The binder covers a patch on a VRR-NUC domain-containing protein from a viral metagenome, formed by the target's N-terminal strand and the helices beside it. The patch is largely hydrophobic, with charged and polar residues along its rim. The binder, a 71-residue miniprotein, meets it mainly with a helix and a strand. All structures here are models, and every effect on binding is predicted from them rather than measured.

Target sequence: MIVKLKISEADWQQTVIELAKLSGWSVAHFRSVRVQRKDGSVYYQTPVQADGSGFVDLILAKEGHSVVFAELKVGRNKPSPEQKAWLELLASCPNSQVFLWYPEDFEDVKWILLGGQNNETGGINHGR

Starting binder, the first working design: MKKKKYELKSNNGDILVVKAEDNKITYILWNPKTKKEKIHVKKAKKFNPGMIVAYLAVYASGDWELIKKEE

Predicted structure:
């Protein structure tokens, strides 16, 4: 399924979150918070303590399935070195699935979250 | 919630109309050939275009493109 609709990274995150919820997954989204500097300029950071720098956008869980960790990007954006380190570390953990998803990976996202009702494809990690 | 309307068409000739207003999102999935219509209403404080993509993944088939947008 190809959907010709321009979406931002925030819109792409909402697509994956909404699809997961409709498919019976529980989802935690580690959302950026707005911080205003003294000069009135604004930056965003994720309020995750300890080794939280570069942590994934989403954790998805459903009973009977491996836990899913997902980093979401659009266009030519790539994970930062910290994000890449987290993805690699989590991928080394047993009983987890780790993804870097772009909108072009949508069919794989559907297959993973909807449980793949046809036998057209096996599970393959895309866009890592 | 700001009032928004999207209209999309599939390569199969199906039409999706999405209306976001009054803290709800209304999805009207229409087949012009069979004249079948499916309406889904979701309570939501916010609308995000990514919700359209998720809806199509669950309830529709084929390839889709935006043909009209009103904000």
């Amino acid at each position: 399924m190809i959907v010709k609709l321009k979406i931002s990274e925030a819109d792409w995150q909402q697509t994956v979150i909404e699809l997961a919820k409709l498919s019976g997954w529980s989802v935690a989204h580690f959302r950026s918070v707005r911080v205003q500097r003294k000069d009135g300029s604004v930056y965003y950071q994720t309020p995750v303590q300890a080794d939280g720098s570069g942590f994934v956008d989403l954790i998805l869980a459903k009973e009977g399935h491996s836990v899913v960790f997902a980093e979401l990007k659009v266009g030519r954006n790539k994970p930062s070195p910290e994000q890449k380190a987290w993805l690699e570390l989590l991928a080394s953990c047993p009983n987890s699935q780790v993804f870097l998803w772009y909108p072009e990976d949508f069919e794989d996202v559907k297959w993973i979250l909807l449980g793949g009702q046809n036998n057209e494809t096996g599970g393959i990690n895309h866009g890592r | 919630m700001k009032k928004k309307k999207y209209e999309l068409k599939s390569n199969n000739g199906d039409i999706l109309v999405v209306k976001a207003e009054d803290n709800k999102i209304t999805y009207i999935l229409w087949n012009p050939k069979t004249k079948k219509e499916k309406i889904h209403v979701k309570k939501a404080k916010k609308f995000n275009p990514g919700m359209i993509v998720a809806y199509l993944a669950v309830y529709a088939s084929g390839d889709w493109e935006l043909i009209k947008k009103e904000e």

## Step 1: A54Y

Ala54, in the binder's helix, rests against target Thr15, Glu18 and Leu19. What does A54Y do? Predicted affinity decreases sharply. No reliable bound structure emerges, probably because a tyrosine ring cannot fit where the helices meet so closely.

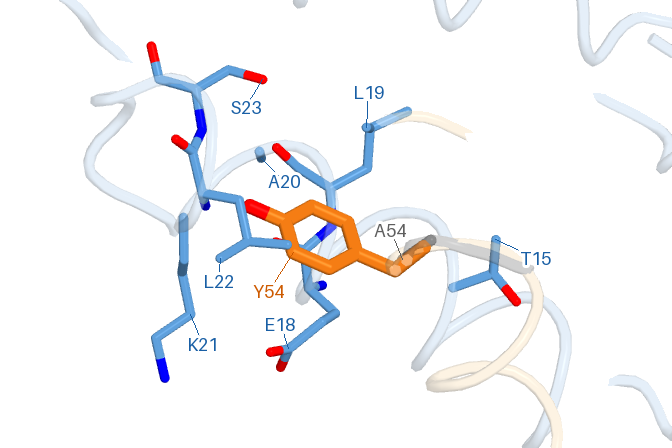
A54Y overlaid on the earlier pose near target Thr15, Glu18 and Leu19, with the old side chain gray, the new one orange and target residues blue. Each close-up shows one of several predicted models, with close polar atoms joined by dashes; the text follows the consensus of the predictions, so the two can differ.

## Step 2: A57G

Further along the helix, binder Ala57 contacts target Phe106 and Lys110. What follows from A57G? Predicted affinity increases greatly, and this becomes the working design. Gly57 only grazes the target, but binder Met51 now reaches target Glu18, and binder Trp64 reaches target Met1. Losing the methyl group may let the helix settle more comfortably.

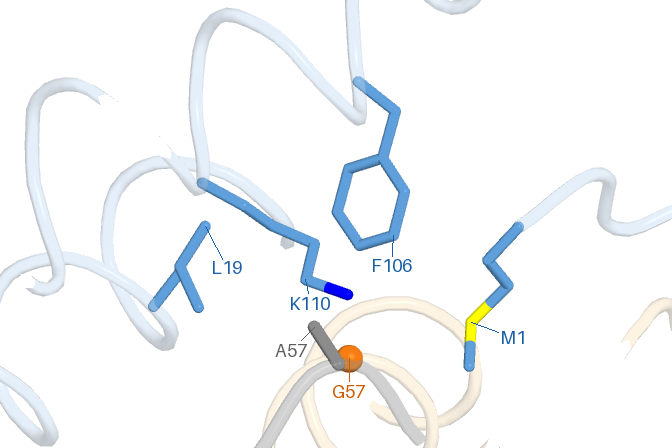
A57G with target Met1, Leu19, Phe106 and Lys110.

## Step 3: A54N

Binder Ala54 now touches target Thr15 and Glu18. How does A54N fare? There is a large decrease in predicted affinity, and the binder finds no convincing placement. Asparagine and tyrosine differ in chemistry but both exceed alanine in size, suggesting that space is the constraint.

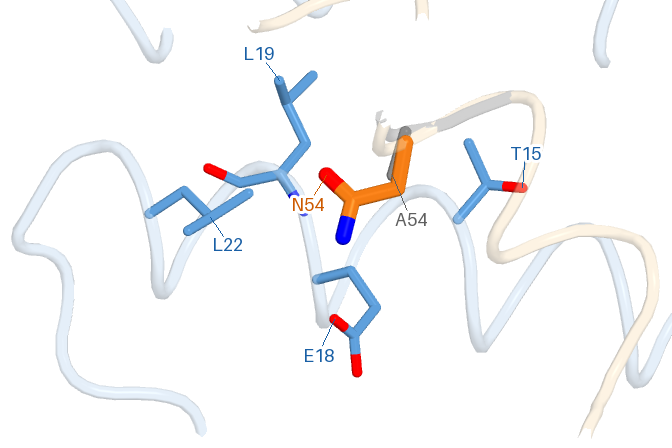
A54N overlaid on the earlier pose near target Thr15, Glu18, Leu19 and Leu22.

## Step 4: W64L

Trp64, on the binder's strand, lies against target Met1 and Val3 and forms backbone hydrogen bonds with Ile2 and Lys4. What is the effect of W64L? Predicted affinity decreases steeply. The model gives no dependable complex, so hydrophobic character alone appears insufficient here.

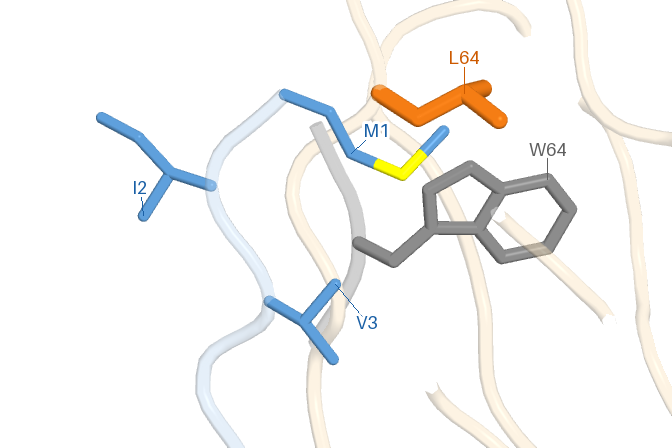
W64L overlaid on the earlier pose near target Met1, Ile2 and Val3.

## Step 5: W64F

What about W64F, at the same binder position over target Met1 and Val3? Predicted affinity is essentially unchanged, and tryptophan stays. Phe64 keeps the backbone hydrogen bonds while giving up both side-chain contacts. Given the leucine result, an aromatic ring may matter chiefly for supporting the paired strands.

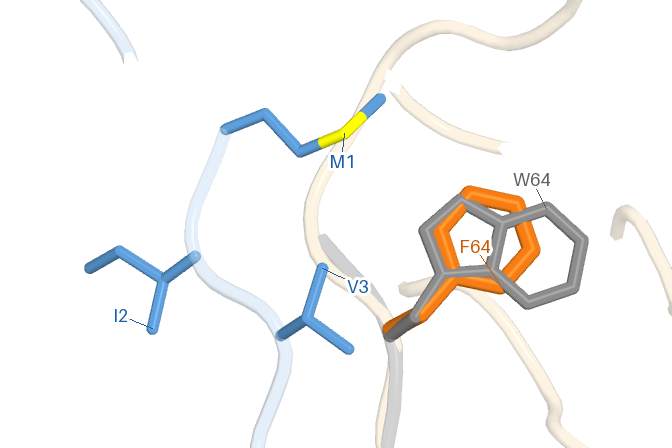
W64F with target Met1, Ile2 and Val3.

## Step 6: P49V

Pro49, at the start of the binder's helix, touches target Asp11. What does P49V bring? Predicted affinity increases, and the substitution joins the working design. Val49 contacts both Asp11 and target Leu5, plausibly adding hydrophobic cover. The gain comes even though binder Tyr6 leaves Leu5 and hydrogen bonds disappear from binder Asn48 to target Asp11 and from binder Leu66 to target Lys4.

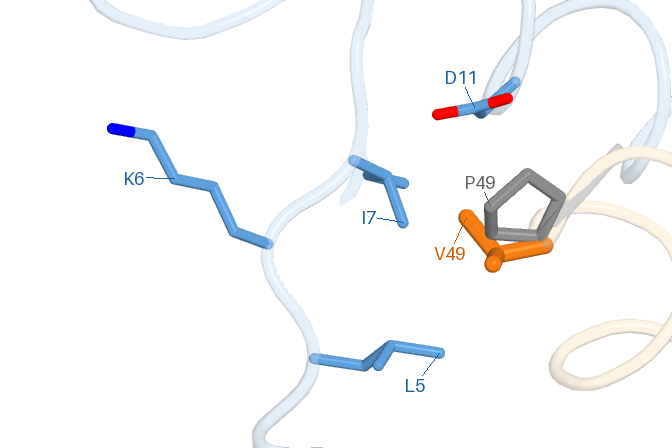
P49V with target Leu5, Lys6, Ile7 and Asp11.

## Step 7: E65R

Glu65, on the binder's strand, lies against target Lys4. How does the charge reversal E65R play out? It decreases predicted affinity. Arg65 still touches Lys4, but a positive charge now sits beside another, which probably explains the loss.

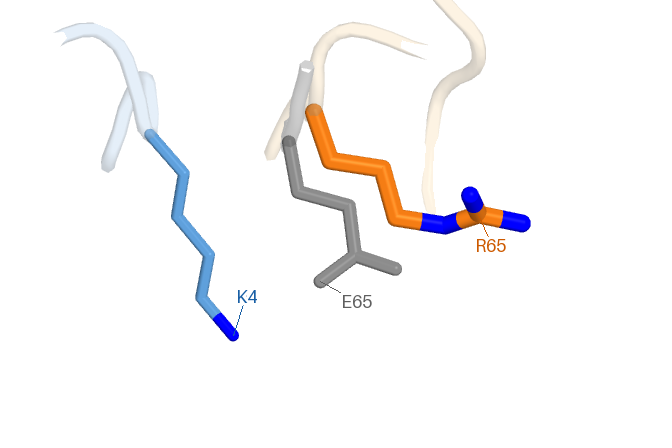
E65R with target Lys4.

## Step 8: L56M

Binder Leu56 extends from the helix to target Met1 and Val3. What happens with L56M? Predicted affinity decreases markedly. Methionine keeps both contacts, but binder Val49 and Ile52 lose target Leu5. Leucine's branched shape may hold this hydrophobic cluster together better than a flexible chain does.

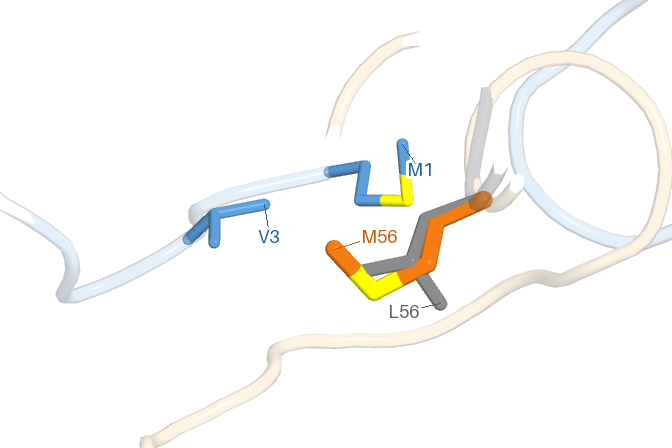
L56M with target Met1 and Val3, the old binder overlaid on the new pose.

## Step 9: G50S

The backbone of Gly50, in the binder's helix, hydrogen-bonds to target Thr15. What comes of G50S? The result is a large decrease in predicted affinity, with no trustworthy bound arrangement. The backbone probably comes so close to the target that even serine is too big.

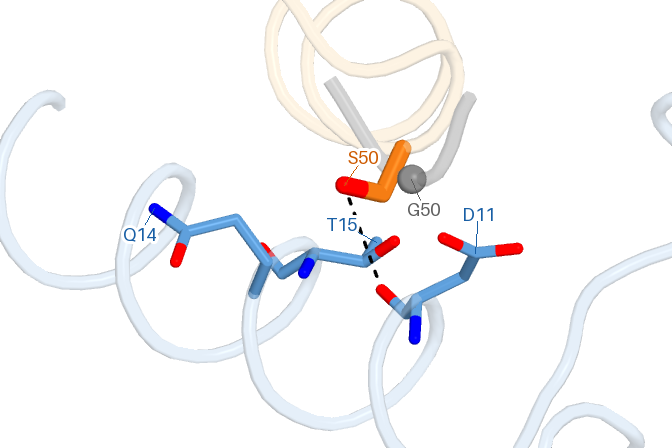
G50S with target Asp11, Gln14 and Thr15.

## Step 10: S61Y

Ser61, in a binder loop, just brushes target Met1. Where does S61Y lead? Predicted affinity decreases. The ring makes only the same marginal contact, while binder Trp64 loses Met1 and binder Val49 loses target Leu5. The added bulk may disturb its neighbors without finding a surface of its own.

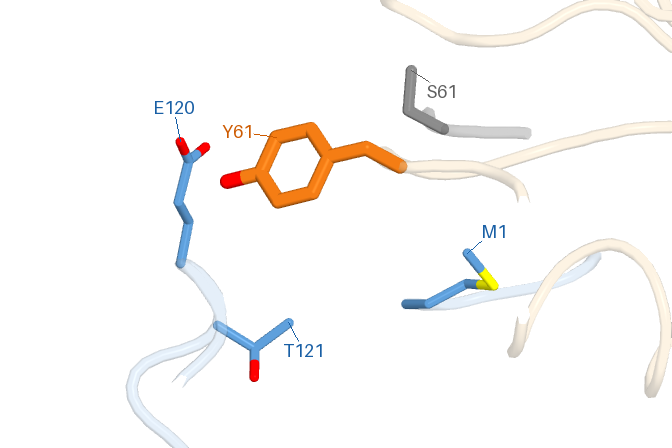
S61Y with target Met1, Glu120 and Thr121.

## Step 11: M51Q

Met51, in the binder's helix, lies across target Gln14 and Glu18. How does M51Q compare? Predicted affinity decreases substantially. Gln51 retains Gln14 but loses Glu18. Although these target residues are polar, their carbon stems probably suit a nonpolar partner better than an amide.

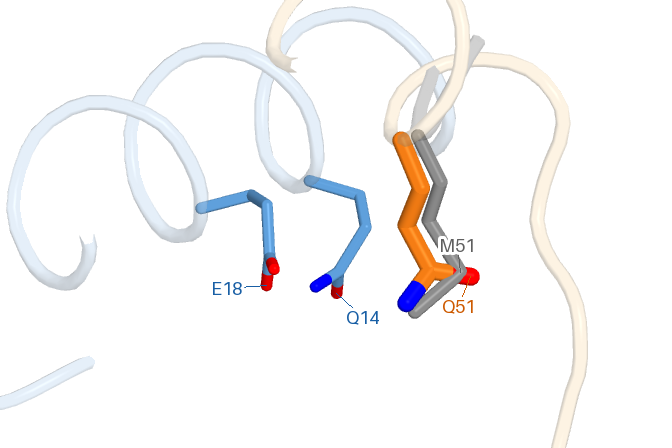
M51Q with target Gln14 and Glu18.

## Step 12: D63Y

Asp63, on the binder's strand, touches target Ile2 and hydrogen-bonds to its backbone. What does D63Y change? A steep decrease in predicted affinity follows. Tyr63 merely skims Met1 and Ile2, the hydrogen bond is gone, and binder Leu56 and Trp64 lose Met1. Aspartate likely pins down this end of the target's strand.

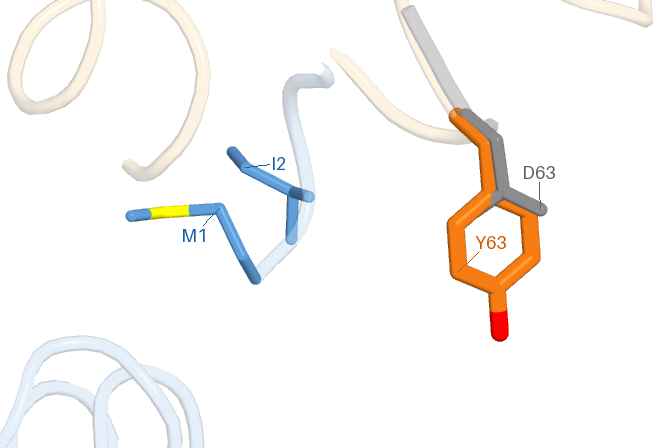
D63Y with target Met1 and Ile2.

## Step 13: I52Y

Ile52, in the binder's helix, meets target Leu5. What is the result of I52Y? Predicted affinity decreases heavily. Tyrosine still touches Leu5, but binder Leu56, Asp63 and Glu65 lose their packing against target Val3, Ile2 and Lys4, respectively. The ring may wedge the target's strand away.

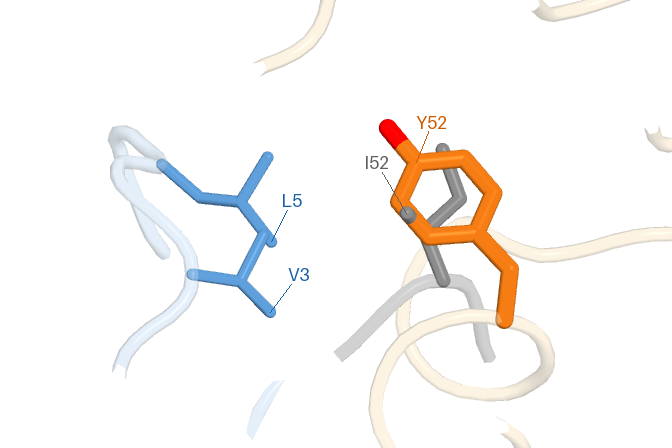
I52Y with target Val3 and Leu5.

## Step 14: S61A

Back in the loop, binder Ser61 has only glancing contact with target Met1. How does S61A turn out? Predicted affinity holds about steady, so serine remains. Alanine brushes Met1 in the same way, suggesting that a small residue suffices and the hydroxyl contributes little.

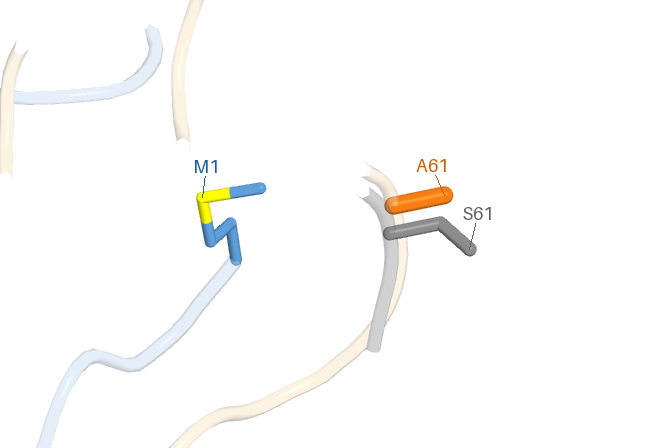
S61A with target Met1.

## Step 15: L66W

Leu66, on the binder's strand, rests on target Leu5. What follows from L66W? Predicted affinity decreases sharply. Trp66 keeps that contact, but binder Val49 and Ile52 lose Leu5, and binder Met51 loses target Gln14. The bulky indole probably crowds the helix aside.

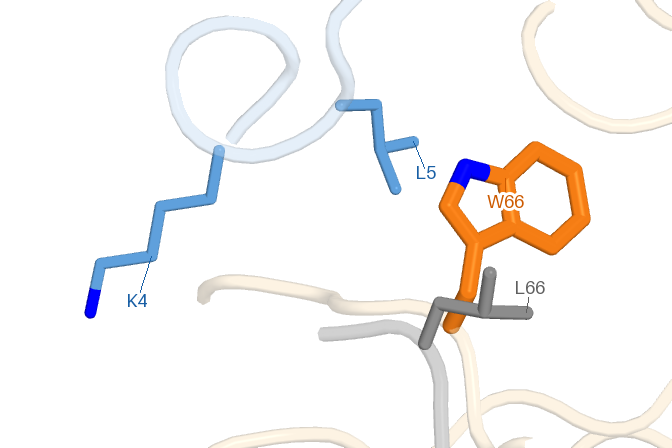
L66W with target Lys4 and Leu5.

## Step 16: M51F

Binder Met51 still spans target Gln14 and Glu18. What does M51F do? Predicted affinity increases, and the working design takes up the substitution. Phe51 rests on Glu18 without Gln14, binder Lys42 gains packing on Glu18, and the bond from binder Asn48 to target Asp11 returns. Meanwhile, binder Val49 leaves target Leu5, and binder Gly57 loses a backbone hydrogen bond to target Lys110. The Asn48 bond also returns in several poorer variants, so nonpolar cover over Glu18 is the likelier explanation.

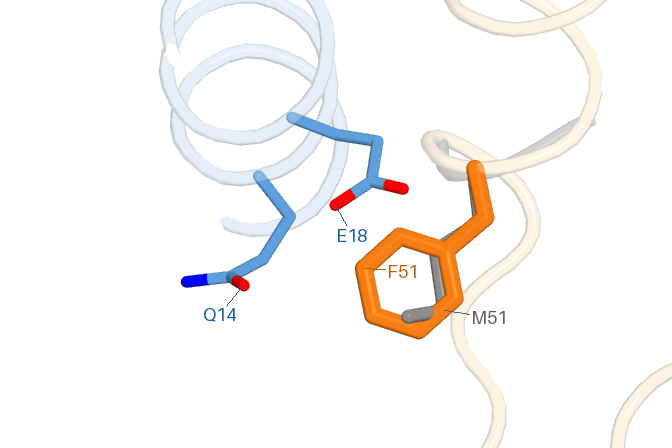
M51F with target Gln14 and Glu18.

## What this target asks of a binder

The best design combines A57G, P49V and M51F. Its predicted affinity is far above that of the starting binder, and its interface is modelled with confidence.

Final sequence: MKKKKYELKSNNGDILVVKAEDNKITYILWNPKTKKEKIHVKKAKKFNVGFIVAYLGVYASGDWELIKKEE

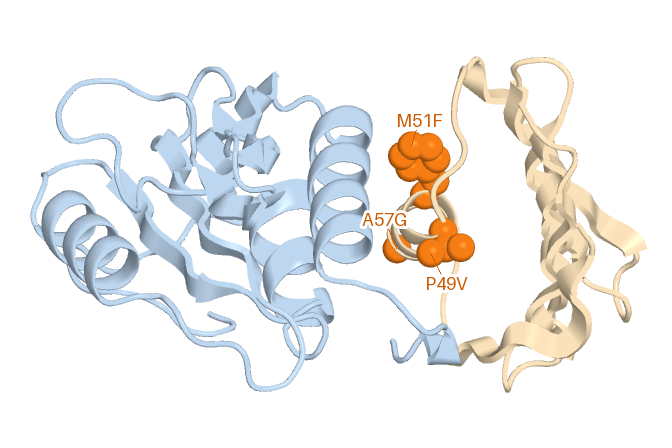
The final complex, with the target pale blue, the binder pale orange and side chains that differ from the start shown as orange spheres.

The predictions favor a binder helix with very small residues where it nears the target's helices: Gly50, Ala54 and Gly57. Around these, they favor valine at binder position 49 and a nonpolar side chain at 51, with phenylalanine the best of those tried. Binder Ile52, Leu56 and Leu66 supply branched aliphatic packing against target Met1, Val3 and Leu5. Binder Val53 and Val58 add hydrophobic contacts, and Lys42 forms a salt bridge with target Glu18, though these positions are untested.

Along the paired strands, the predictions favor binder Asp63 for its hydrogen bond, an aromatic ring at 64 and Glu65 beside target Lys4. They argue against enlarging binder positions 50 or 54, placing large rings at 52, 61, 63 or 66, and using glutamine at 51, methionine at 56, leucine at 64 or a positive charge at 65.